A phenylalanine sits on one of the target's helices, its ring offering a nonpolar surface with arginines close by. It belongs to a TetR/AcrR family transcriptional regulator C-terminal ligand-binding domain-containing protein from Microbispora fusca, of which the sequence here may be a single domain. The binder is a nanobody. All structures and outcomes below are computed predictions, and none comes from an assay.

Target: MQAPELTFAVPDTGSLRGDLVELAKQIHRLLSDPANRRVITTVVSALPDRPATAEAAGRFFADRLGREQVVFDRAHARGELADAADSEMILDLLGGNLWFRTLVRAKSADDTYLERLVDTVLTGVAR

Starting nanobody: QVQLQESGGGLVQPGGSLRLSCAASGTSTFDFMAGWYRQAPGKERELVASIIGEDVTFYAESVEGRFTISRDNVKNTLYLQMNSLKPEDTAMYYCRDVETDSWGQGTQVTVSS

A model of the two together, with the target as the first chain:
Amino acid sequence: MQAPELTFAVPDTGSLRGDLVELAKQIHRLLSDPANRRVITTVVSALPDRPATAEAAGRFFADRLGREQVVFDRAHARGELADAADSEMILDLLGGNLWFRTLVRAKSADDTYLERLVDTVLTGVAR
Amino acid sequence: QVQLQESGGGLVQPGGSLRLSCAASGTSTFDFMAGWYRQAPGKERELVASIIGEDVTFYAESVEGRFTISRDNVKNTLYLQMNSLKPEDTAMYYCRDVETDSWGQGTQVTVSS
């Protein structure tokens, strides 16, 4: 499939930090649209009661995580990540934080916040 | 910019069926998050059905078992099959594609005896 103009393209800014800030902006943009939030919250609330749907959602998220792996591969090649760094954990920290902040705490996540989030995560994993 | 165009609405009797189509212009696909919303007069727009990725579907309780969302990636088209229609299904129906941040113009569905 050709993906010519995606709002959520995999970033390639030349650094791990730059790529993660762009990913955080993408996640925030997704969660900021009320129509998107309605669908996302409907999916999450239904998963415990719908095993077949939960399996399908798991496949979707695994595919999305796989698309973002190139960010971490490039960062490793540049010496920006230790070999033991857990890309799934990093992505979960970004997504989970923005989910909680936006949907549960109902707080804004401006660019300054997004940069602080990324810097906090990188302190735990970067060389 | 992707344009979405709904079709297939109309006037139908209770118990009848309609199939809505949403054709996307350009190279857009409905592969990320897409769906159908509806808005009855004086009410807020509400989610009717969504499809996420390849096969994750969700429906509003009021339409579950009666409506089926699907898509054809070759034709770049999103569908809503509506069976056992009721007067309360009367609304303007809109398609939504998250990947391109797009909404359609809407197609009217009217269910009356």

That phenylalanine is the target's Phe60. Numbering runs sequentially along each chain rather than following an antibody scheme. Every edit is to the binder, and each mutant is compared with the working design, the best so far.

## Mutant 1: position 32

Phe32 to Trp, in CDR1, is predicted to be damaging. The phenylalanine rests against the target's Phe8, Leu30 and Phe60, whereas the mutant cannot be placed reliably. The larger ring may not fit this arrangement, but there are no new contacts to check that against.

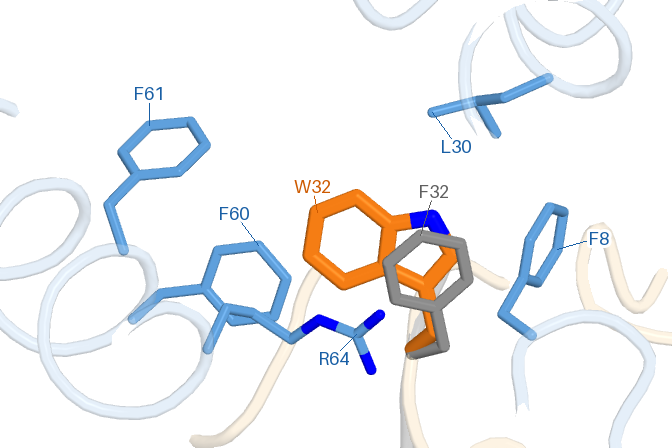
Phe32 to Trp, overlaid on the earlier pose near Phe8, Leu30 and Phe60, with the old side chain gray, the new one orange and target residues blue. Dashes in these pictures mark polar contacts in a single prediction; the description keeps to bonds found in a majority of the models.

## Mutant 2: position 58

Phe58 to Leu, in CDR2, is predicted to be tolerated. The ring covers the target's Thr42, Val43, Ala46 and Thr53, while leucine meets Arg38 and Val39 in a shifted pose. The binder's Val56 picks up target Ala46 and Arg50, which may compensate. Phe58 stays.

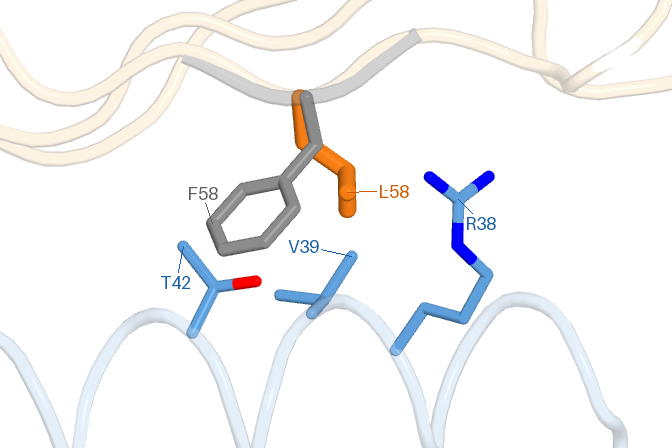
Phe58 to Leu by target Arg38, Val39 and Thr42, with the old binder overlaid on the new pose.

## Mutant 3: positions 52 and 98

With Ile52 to Trp in CDR2 and Val98 to Ala in CDR3, the modelled interaction gets stronger. Tryptophan keeps isoleucine's contacts with the target's Val39, Val43 and Phe60 and extends to Phe61, while alanine largely withdraws from target Asn36. The binder's Asp31 also gains salt bridges to target Arg64 and Arg67. A broad ring plausibly suits this nonpolar patch, though neither edit is tested alone. Both enter the working design.

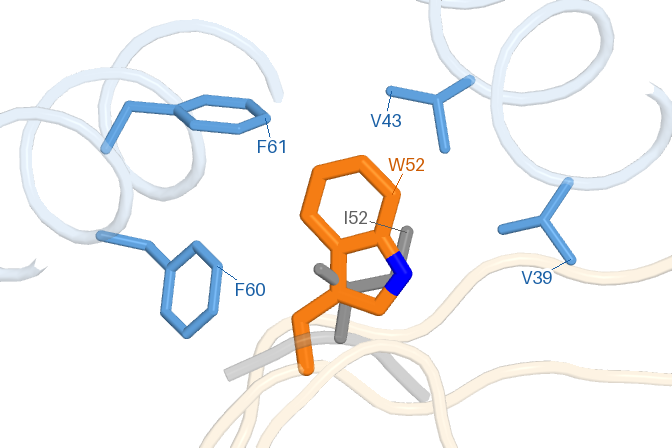
Ile52 to Trp among target Val39, Val43, Phe60 and Phe61.

## Mutant 4: positions 53 and 100

Gly53 to Val in CDR2, with Thr100 to Tyr in CDR3, is predicted to be severely damaging. The original residues only graze the target, at Phe60 and Leu6 respectively, yet the mutant has no dependable placement. Glycine takes little room and permits unusual backbone angles, so valine might crowd or strain the loop, but the tyrosine could also be responsible.

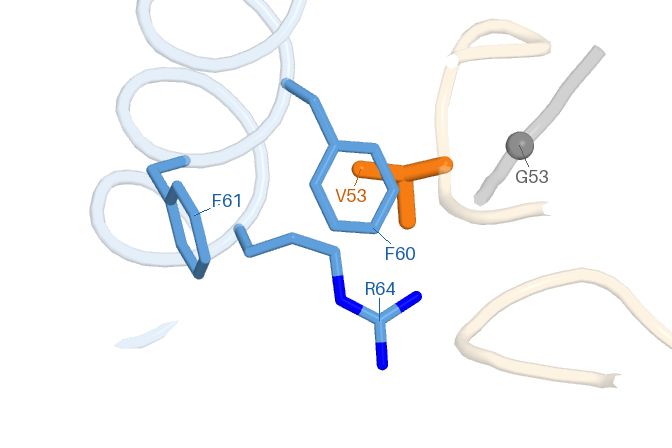
Gly53 to Val, overlaid on the earlier pose near target Phe60, Phe61 and Arg64.

## Mutant 5: positions 50 and 101

Ser50 to Gly in CDR2 and Asp101 to Tyr in CDR3 make the modelled interaction weaker. Position 50 loses a faint contact with target Val39. Tyrosine removes a like-charge approach to the target's Asp33, lies against it and Arg29, and hydrogen-bonds to the Leu30 backbone. However, the binder's Asp31 loses its salt bridges and Trp52 leaves target Val39, so the local gain may be outweighed elsewhere.

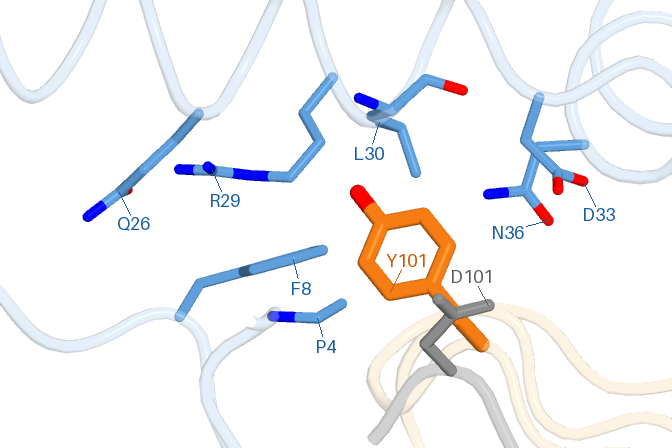
Asp101 to Tyr beside target Arg29, Leu30 and Asp33.

## Mutant 6: position 32

Phe32 to Tyr leaves the modelled interaction about the same. The ring still meets the target's Leu30, Phe60 and Arg64, exchanging Phe61 for Phe8. Target Arg64 gains a backbone hydrogen bond with the binder's Asp31 but loses a salt bridge with its Glu99. This looks like an even trade, and the edit is not kept.

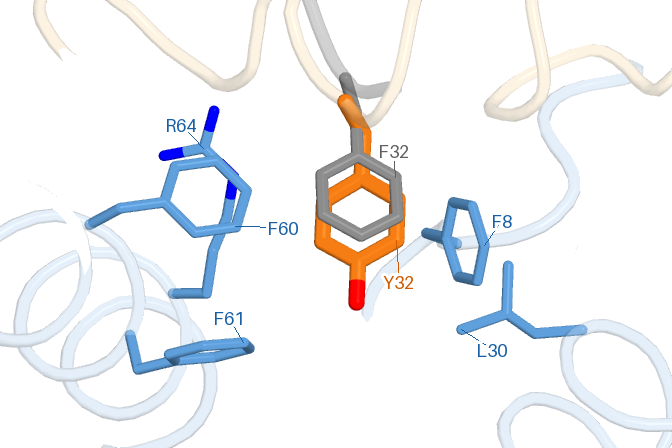
Phe32 to Tyr among target Phe8, Leu30, Phe60, Phe61 and Arg64.

## Mutant 7: position 31

In CDR1, Asp31 to Asn is predicted to be tolerated. The salt bridges to the target's Arg64 and Arg67 give way to glancing contacts with Phe60 and Arg64. Exposed charge pairs compete with water and can be worth less than they appear, which may apply here. The working design retains Asp31.

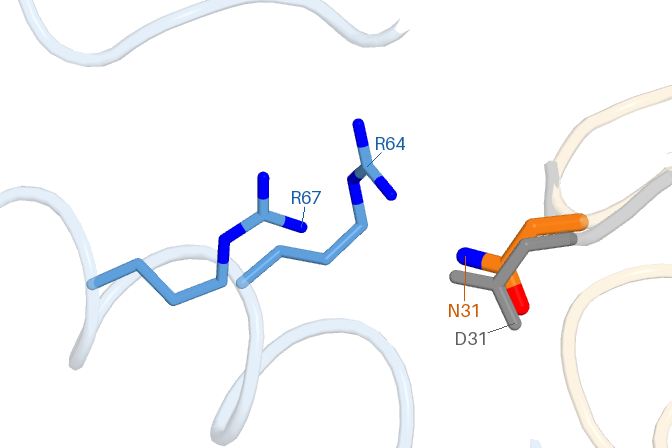
Asp31 to Asn beside target Arg64 and Arg67.

## Mutant 8: positions 32, 53 and 58

Combining Phe32 to Ser, Gly53 to Arg and Phe58 to Ile makes the modelled interaction much weaker. No reliable pose emerges. The edits remove one ring from the target's Leu30, Phe60, Phe61 and Arg64, and another from Val43 and Thr53, while adding positive charge near target arginines. Any of these could contribute.

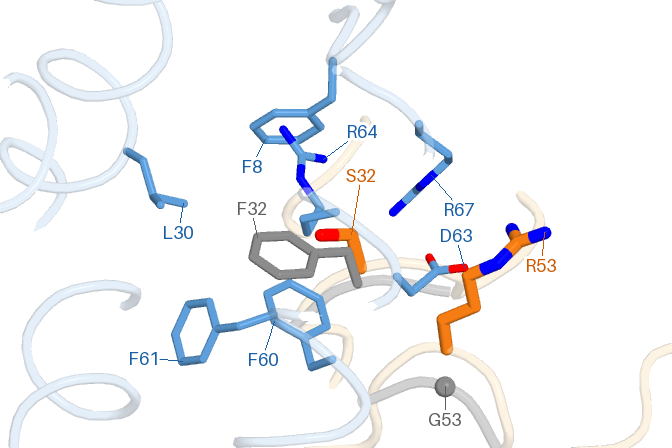
Phe32 to Ser and Gly53 to Arg near target Phe60, Phe61, Arg64 and Arg67.

## Mutant 9: position 27

Thr27 to Ile, in CDR1, makes no appreciable difference to the modelled interaction. Threonine brushes the target's Pro4 and Leu6, and isoleucine settles against Leu6. A contact on this peripheral loop apparently adds little, and Thr27 remains.

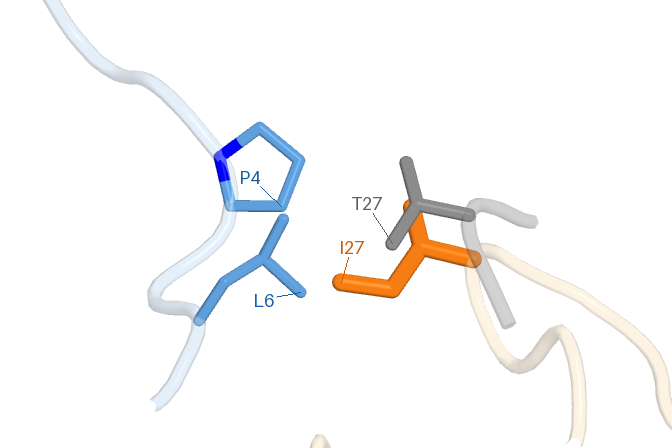
Thr27 to Ile near target Pro4 and Leu6.

## Mutant 10: position 33

The prediction for Met33 to Phe, in CDR1, is that it is highly damaging. Methionine fits among the target's Leu30, Asn36, Val39 and Ile40, but phenylalanine keeps only Leu30 and Ile40. The binder's Asp31 also loses its link to target Arg67, and its Glu99 loses those to Thr7 and Arg64. A flexible chain probably follows this surface better than a rigid ring, even though both are hydrophobic.

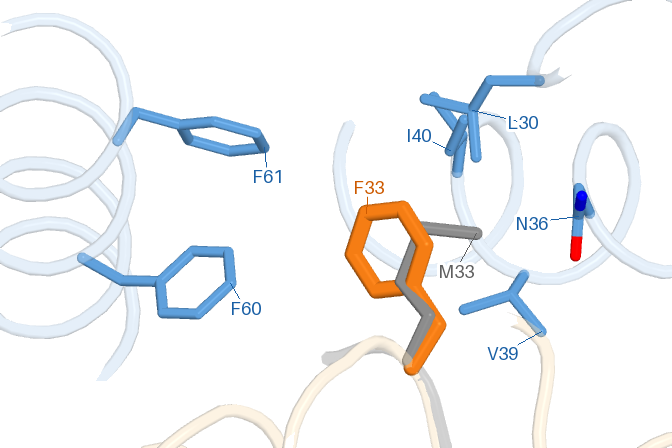
Met33 to Phe among target Leu30, Asn36, Val39 and Ile40.

## Mutant 11: position 32

Phe32 to Trp, now in a design carrying Trp52 and Ala98, is predicted to be advantageous. The ring keeps the target's Phe60 and Arg64 and trades Leu30 and Phe61 for Phe8. The binder's Asp31 adds a backbone hydrogen bond to target Arg64, and its Phe58 reaches Ala46 and Arg50. Tyrosine made similar contacts without a benefit, so the explanation is incomplete, though tryptophan's wider face may help.

The same edit was predicted to be damaging in mutant 1, showing how much a substitution can depend on the rest of the binder. Trp32 joins the working design.

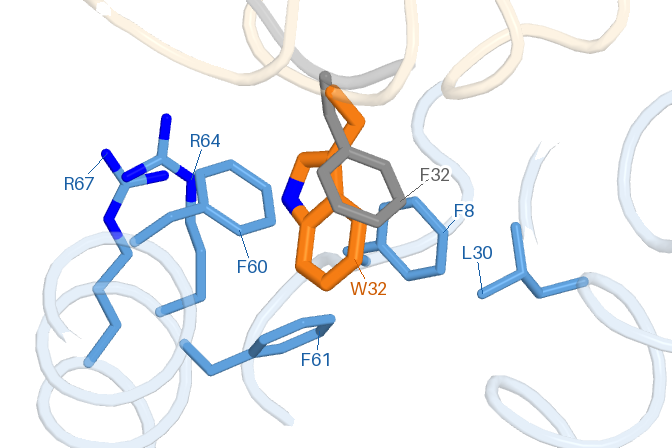
Phe32 to Trp among target Phe8, Leu30, Phe60, Phe61 and Arg64.

## Mutant 12: positions 31, 58 and 100

After Asp31 to Gly, Phe58 to Val and Thr100 to Asp, the modelled interaction gets far weaker. The pose moves, and position 31 loses the target's Arg64 and Arg67. Valine retains target Thr42 but not Val43, Ala46 or Arg50, while Asp100 only skims Leu6. Loosening separate parts of the interface at once probably accounts for the size of the drop.

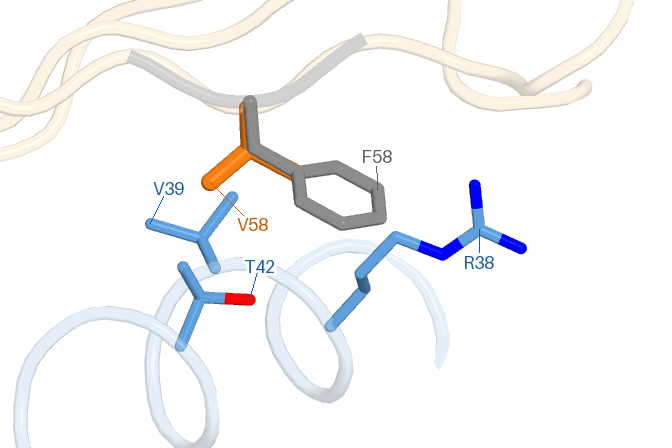
Phe58 to Val by target Arg38, Val39 and Thr42, with the old binder overlaid on the new pose.

## Mutant 13: positions 31 and 100

Asp31 to Ser with Thr100 to Asp is predicted to be damaging. In an altered pose, serine leaves the target's arginines and grazes Glu5, Leu6 and Thr7. The binder's Glu99 loses target Thr7 and Phe8. The new Asp100 lies near the target's Asp33, where repulsion is possible, so the serine cannot be singled out.

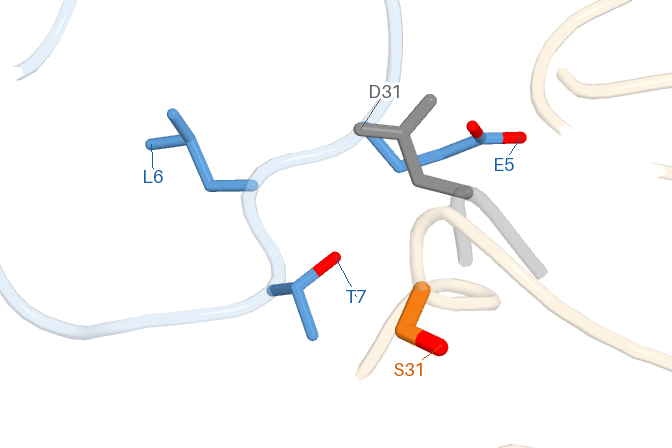
Asp31 to Ser by target Glu5, Leu6 and Thr7, with the old binder overlaid on the new pose.

## Mutant 14: position 31

Asp31 to Ala weakens the modelled interaction. The backbone hydrogen bond to target Arg64 survives, but the salt bridges go, as does the bond between the binder's Glu99 and target Thr7. Since asparagine was tolerated, a polar group of aspartate's size may matter more than charge, although that comparison predates Trp32.

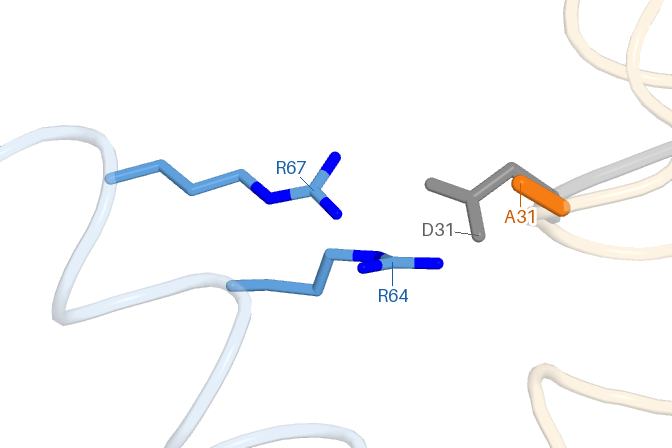
Asp31 to Ala beside target Arg64 and Arg67.

## Mutant 15: positions 50, 56 and 58

Together, the CDR2 edits Ser50 to Asp, Val56 to Glu and Phe58 to Tyr are predicted to be severely damaging. The mutant finds no convincing position on the target. Ser50 and Val56 face the target's Val39 and Ala56, where carboxylates could be costly to strip of water. The effect of the tyrosine hydroxyl cannot be separated out.

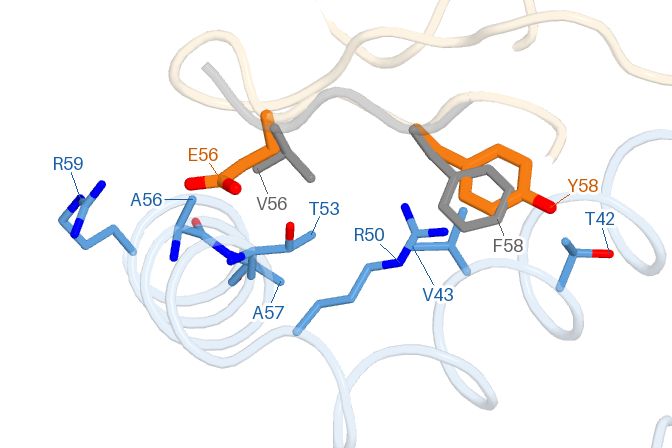
Phe58 to Tyr and Val56 to Glu, overlaid on the earlier pose near target Thr42, Val43, Arg50 and Ala56.

## Mutant 16: positions 53, 55 and 100

The modelled interaction gets much weaker with Gly53 to Trp, Asp55 to Tyr and Thr100 to Tyr. Again the placement is uncertain. In CDR2, Asp55 gives up the charge that paired with target Arg59, and a bulky ring replaces glycine near target Phe60 and Arg64. Crowding is plausible, but Tyr100, shared with mutant 4, is also a suspect.

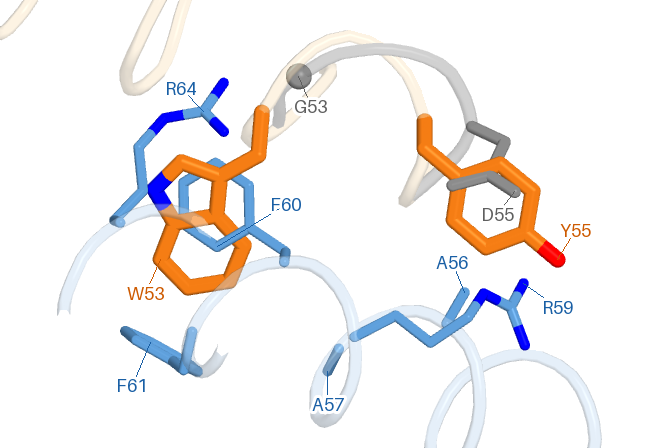
Gly53 to Trp and Asp55 to Tyr, overlaid on the earlier pose near target Arg59, Phe60 and Arg64.

## Mutant 17: positions 53 and 56

Gly53 to Asp and Val56 to Leu are predicted to be damaging as a pair. Aspartate finds no lasting partner. Leucine extends from the target's Ala56 to Ala57 and Phe60, but the binder's Phe58 slips from target Thr42, Ala46 and Arg50 toward Thr53. Either edit might reshape CDR2 enough to displace that ring.

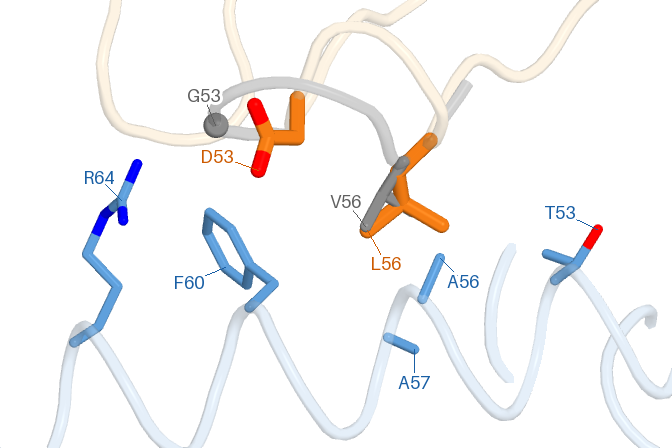
Val56 to Leu and Gly53 to Asp near target Ala56, Ala57, Phe60 and Arg64.

## Mutant 18: positions 96, 98 and 100

In CDR3, Arg96 to Lys, Ala98 to Val and Thr100 to Ile are together predicted to be advantageous. Lysine preserves arginine's salt bridge to target Asp33, contact with Ala35 and hydrogen bond to Asn36. Where alanine hardly reached the target's Asn36, the restored valine nestles against Phe8, Leu30 and Asn36. Ile100 has no consistent contact, and the binder's Met33 gains target Phe60. Better filling by valine is a plausible explanation, though it is not isolated. All three edits are carried forward.

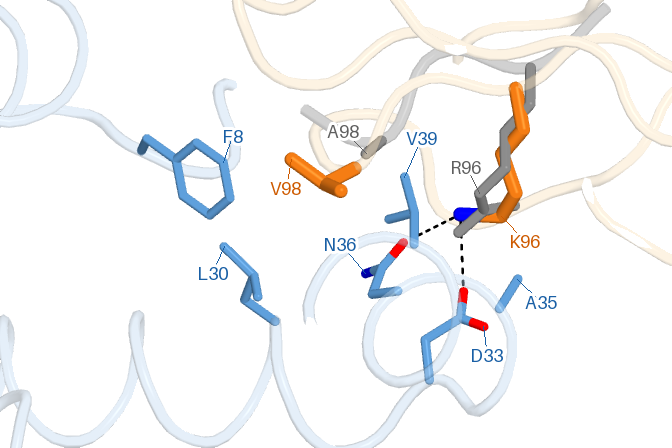
Arg96 to Lys and Ala98 to Val near target Phe8, Leu30, Asp33 and Asn36.

## Mutant 19: positions 52 and 56

Trp52 to Lys and Val56 to Asn leave the modelled interaction far weaker. Tryptophan covers the target's Ile40, Val43, Phe60 and Phe61, and valine covers Ala56 and Ala57. The mutant cannot be positioned with confidence, probably because charged and polar groups are poor partners for this hydrophobic surface.

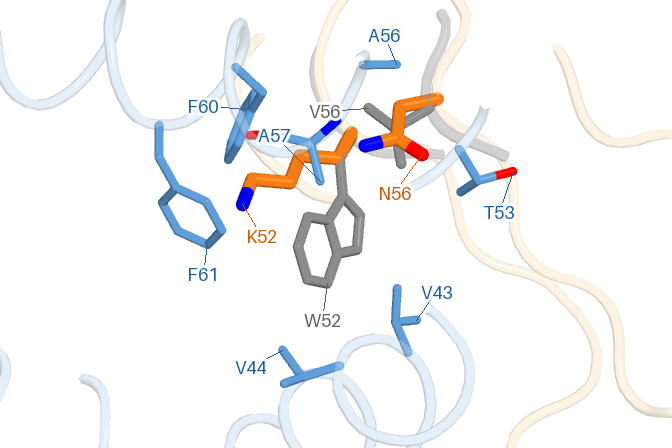
Trp52 to Lys and Val56 to Asn, overlaid on the earlier pose near target Val43, Ala56, Phe60 and Phe61.

## What the target wants

The best design overall is mutant 18, which differs from the start by Phe32 to Trp, Ile52 to Trp, Arg96 to Lys and Thr100 to Ile. Its modelled interaction is far stronger than the starting one, with moderate confidence in the interface.

Final nanobody: QVQLQESGGGLVQPGGSLRLSCAASGTSTFDWMAGWYRQAPGKERELVASIWGEDVTFYAESVEGRFTISRDNVKNTLYLQMNSLKPEDTAMYYCKDVEIDSWGQGTQVTVSS

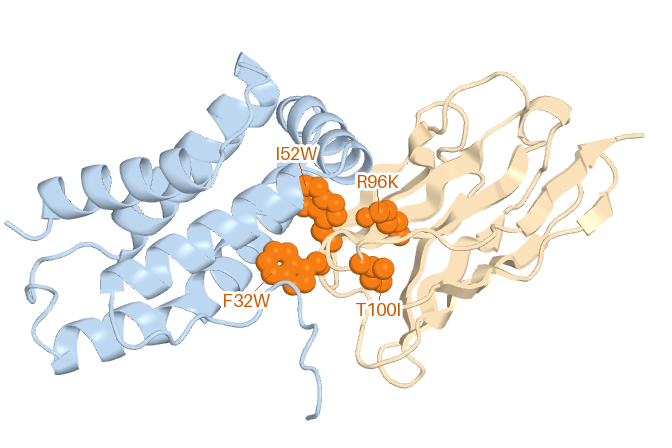
The final complex, with the target pale blue, the binder pale orange and side chains that differ from the start as orange spheres.

The predictions favor a closely fitted hydrophobic center. The binder's Trp52 and flexible Met33 cover target Ile40, Phe60 and Phe61, while its Trp32 and compact Val98 meet Phe8. The preference for Trp32 depends on the surrounding sequence. Along CDR2, Val56 suits the target's Ala56 and Ala57, and Phe58 spans Thr42, Val43, Ala46 and Arg50, although leucine was tolerated there in another pose.

Around that center, the favored design matches the target's charges: binder Asp31 faces Arg64 and Arg67, Asp55 faces Arg59, framework Glu64 faces Arg50, and Lys96 faces Asp33. Only position 31 is tested alone, and it appears to want aspartate or a similar polar residue. The binder's Glu99 adds a backbone hydrogen bond to target Thr7.

The predictions argue against phenylalanine at binder position 33 and alanine at 31. More tentatively, because these edits come only in combinations, they also disfavor replacing Gly53, putting tyrosine or aspartate at 100, and introducing charged or polar side chains at 52 and 56.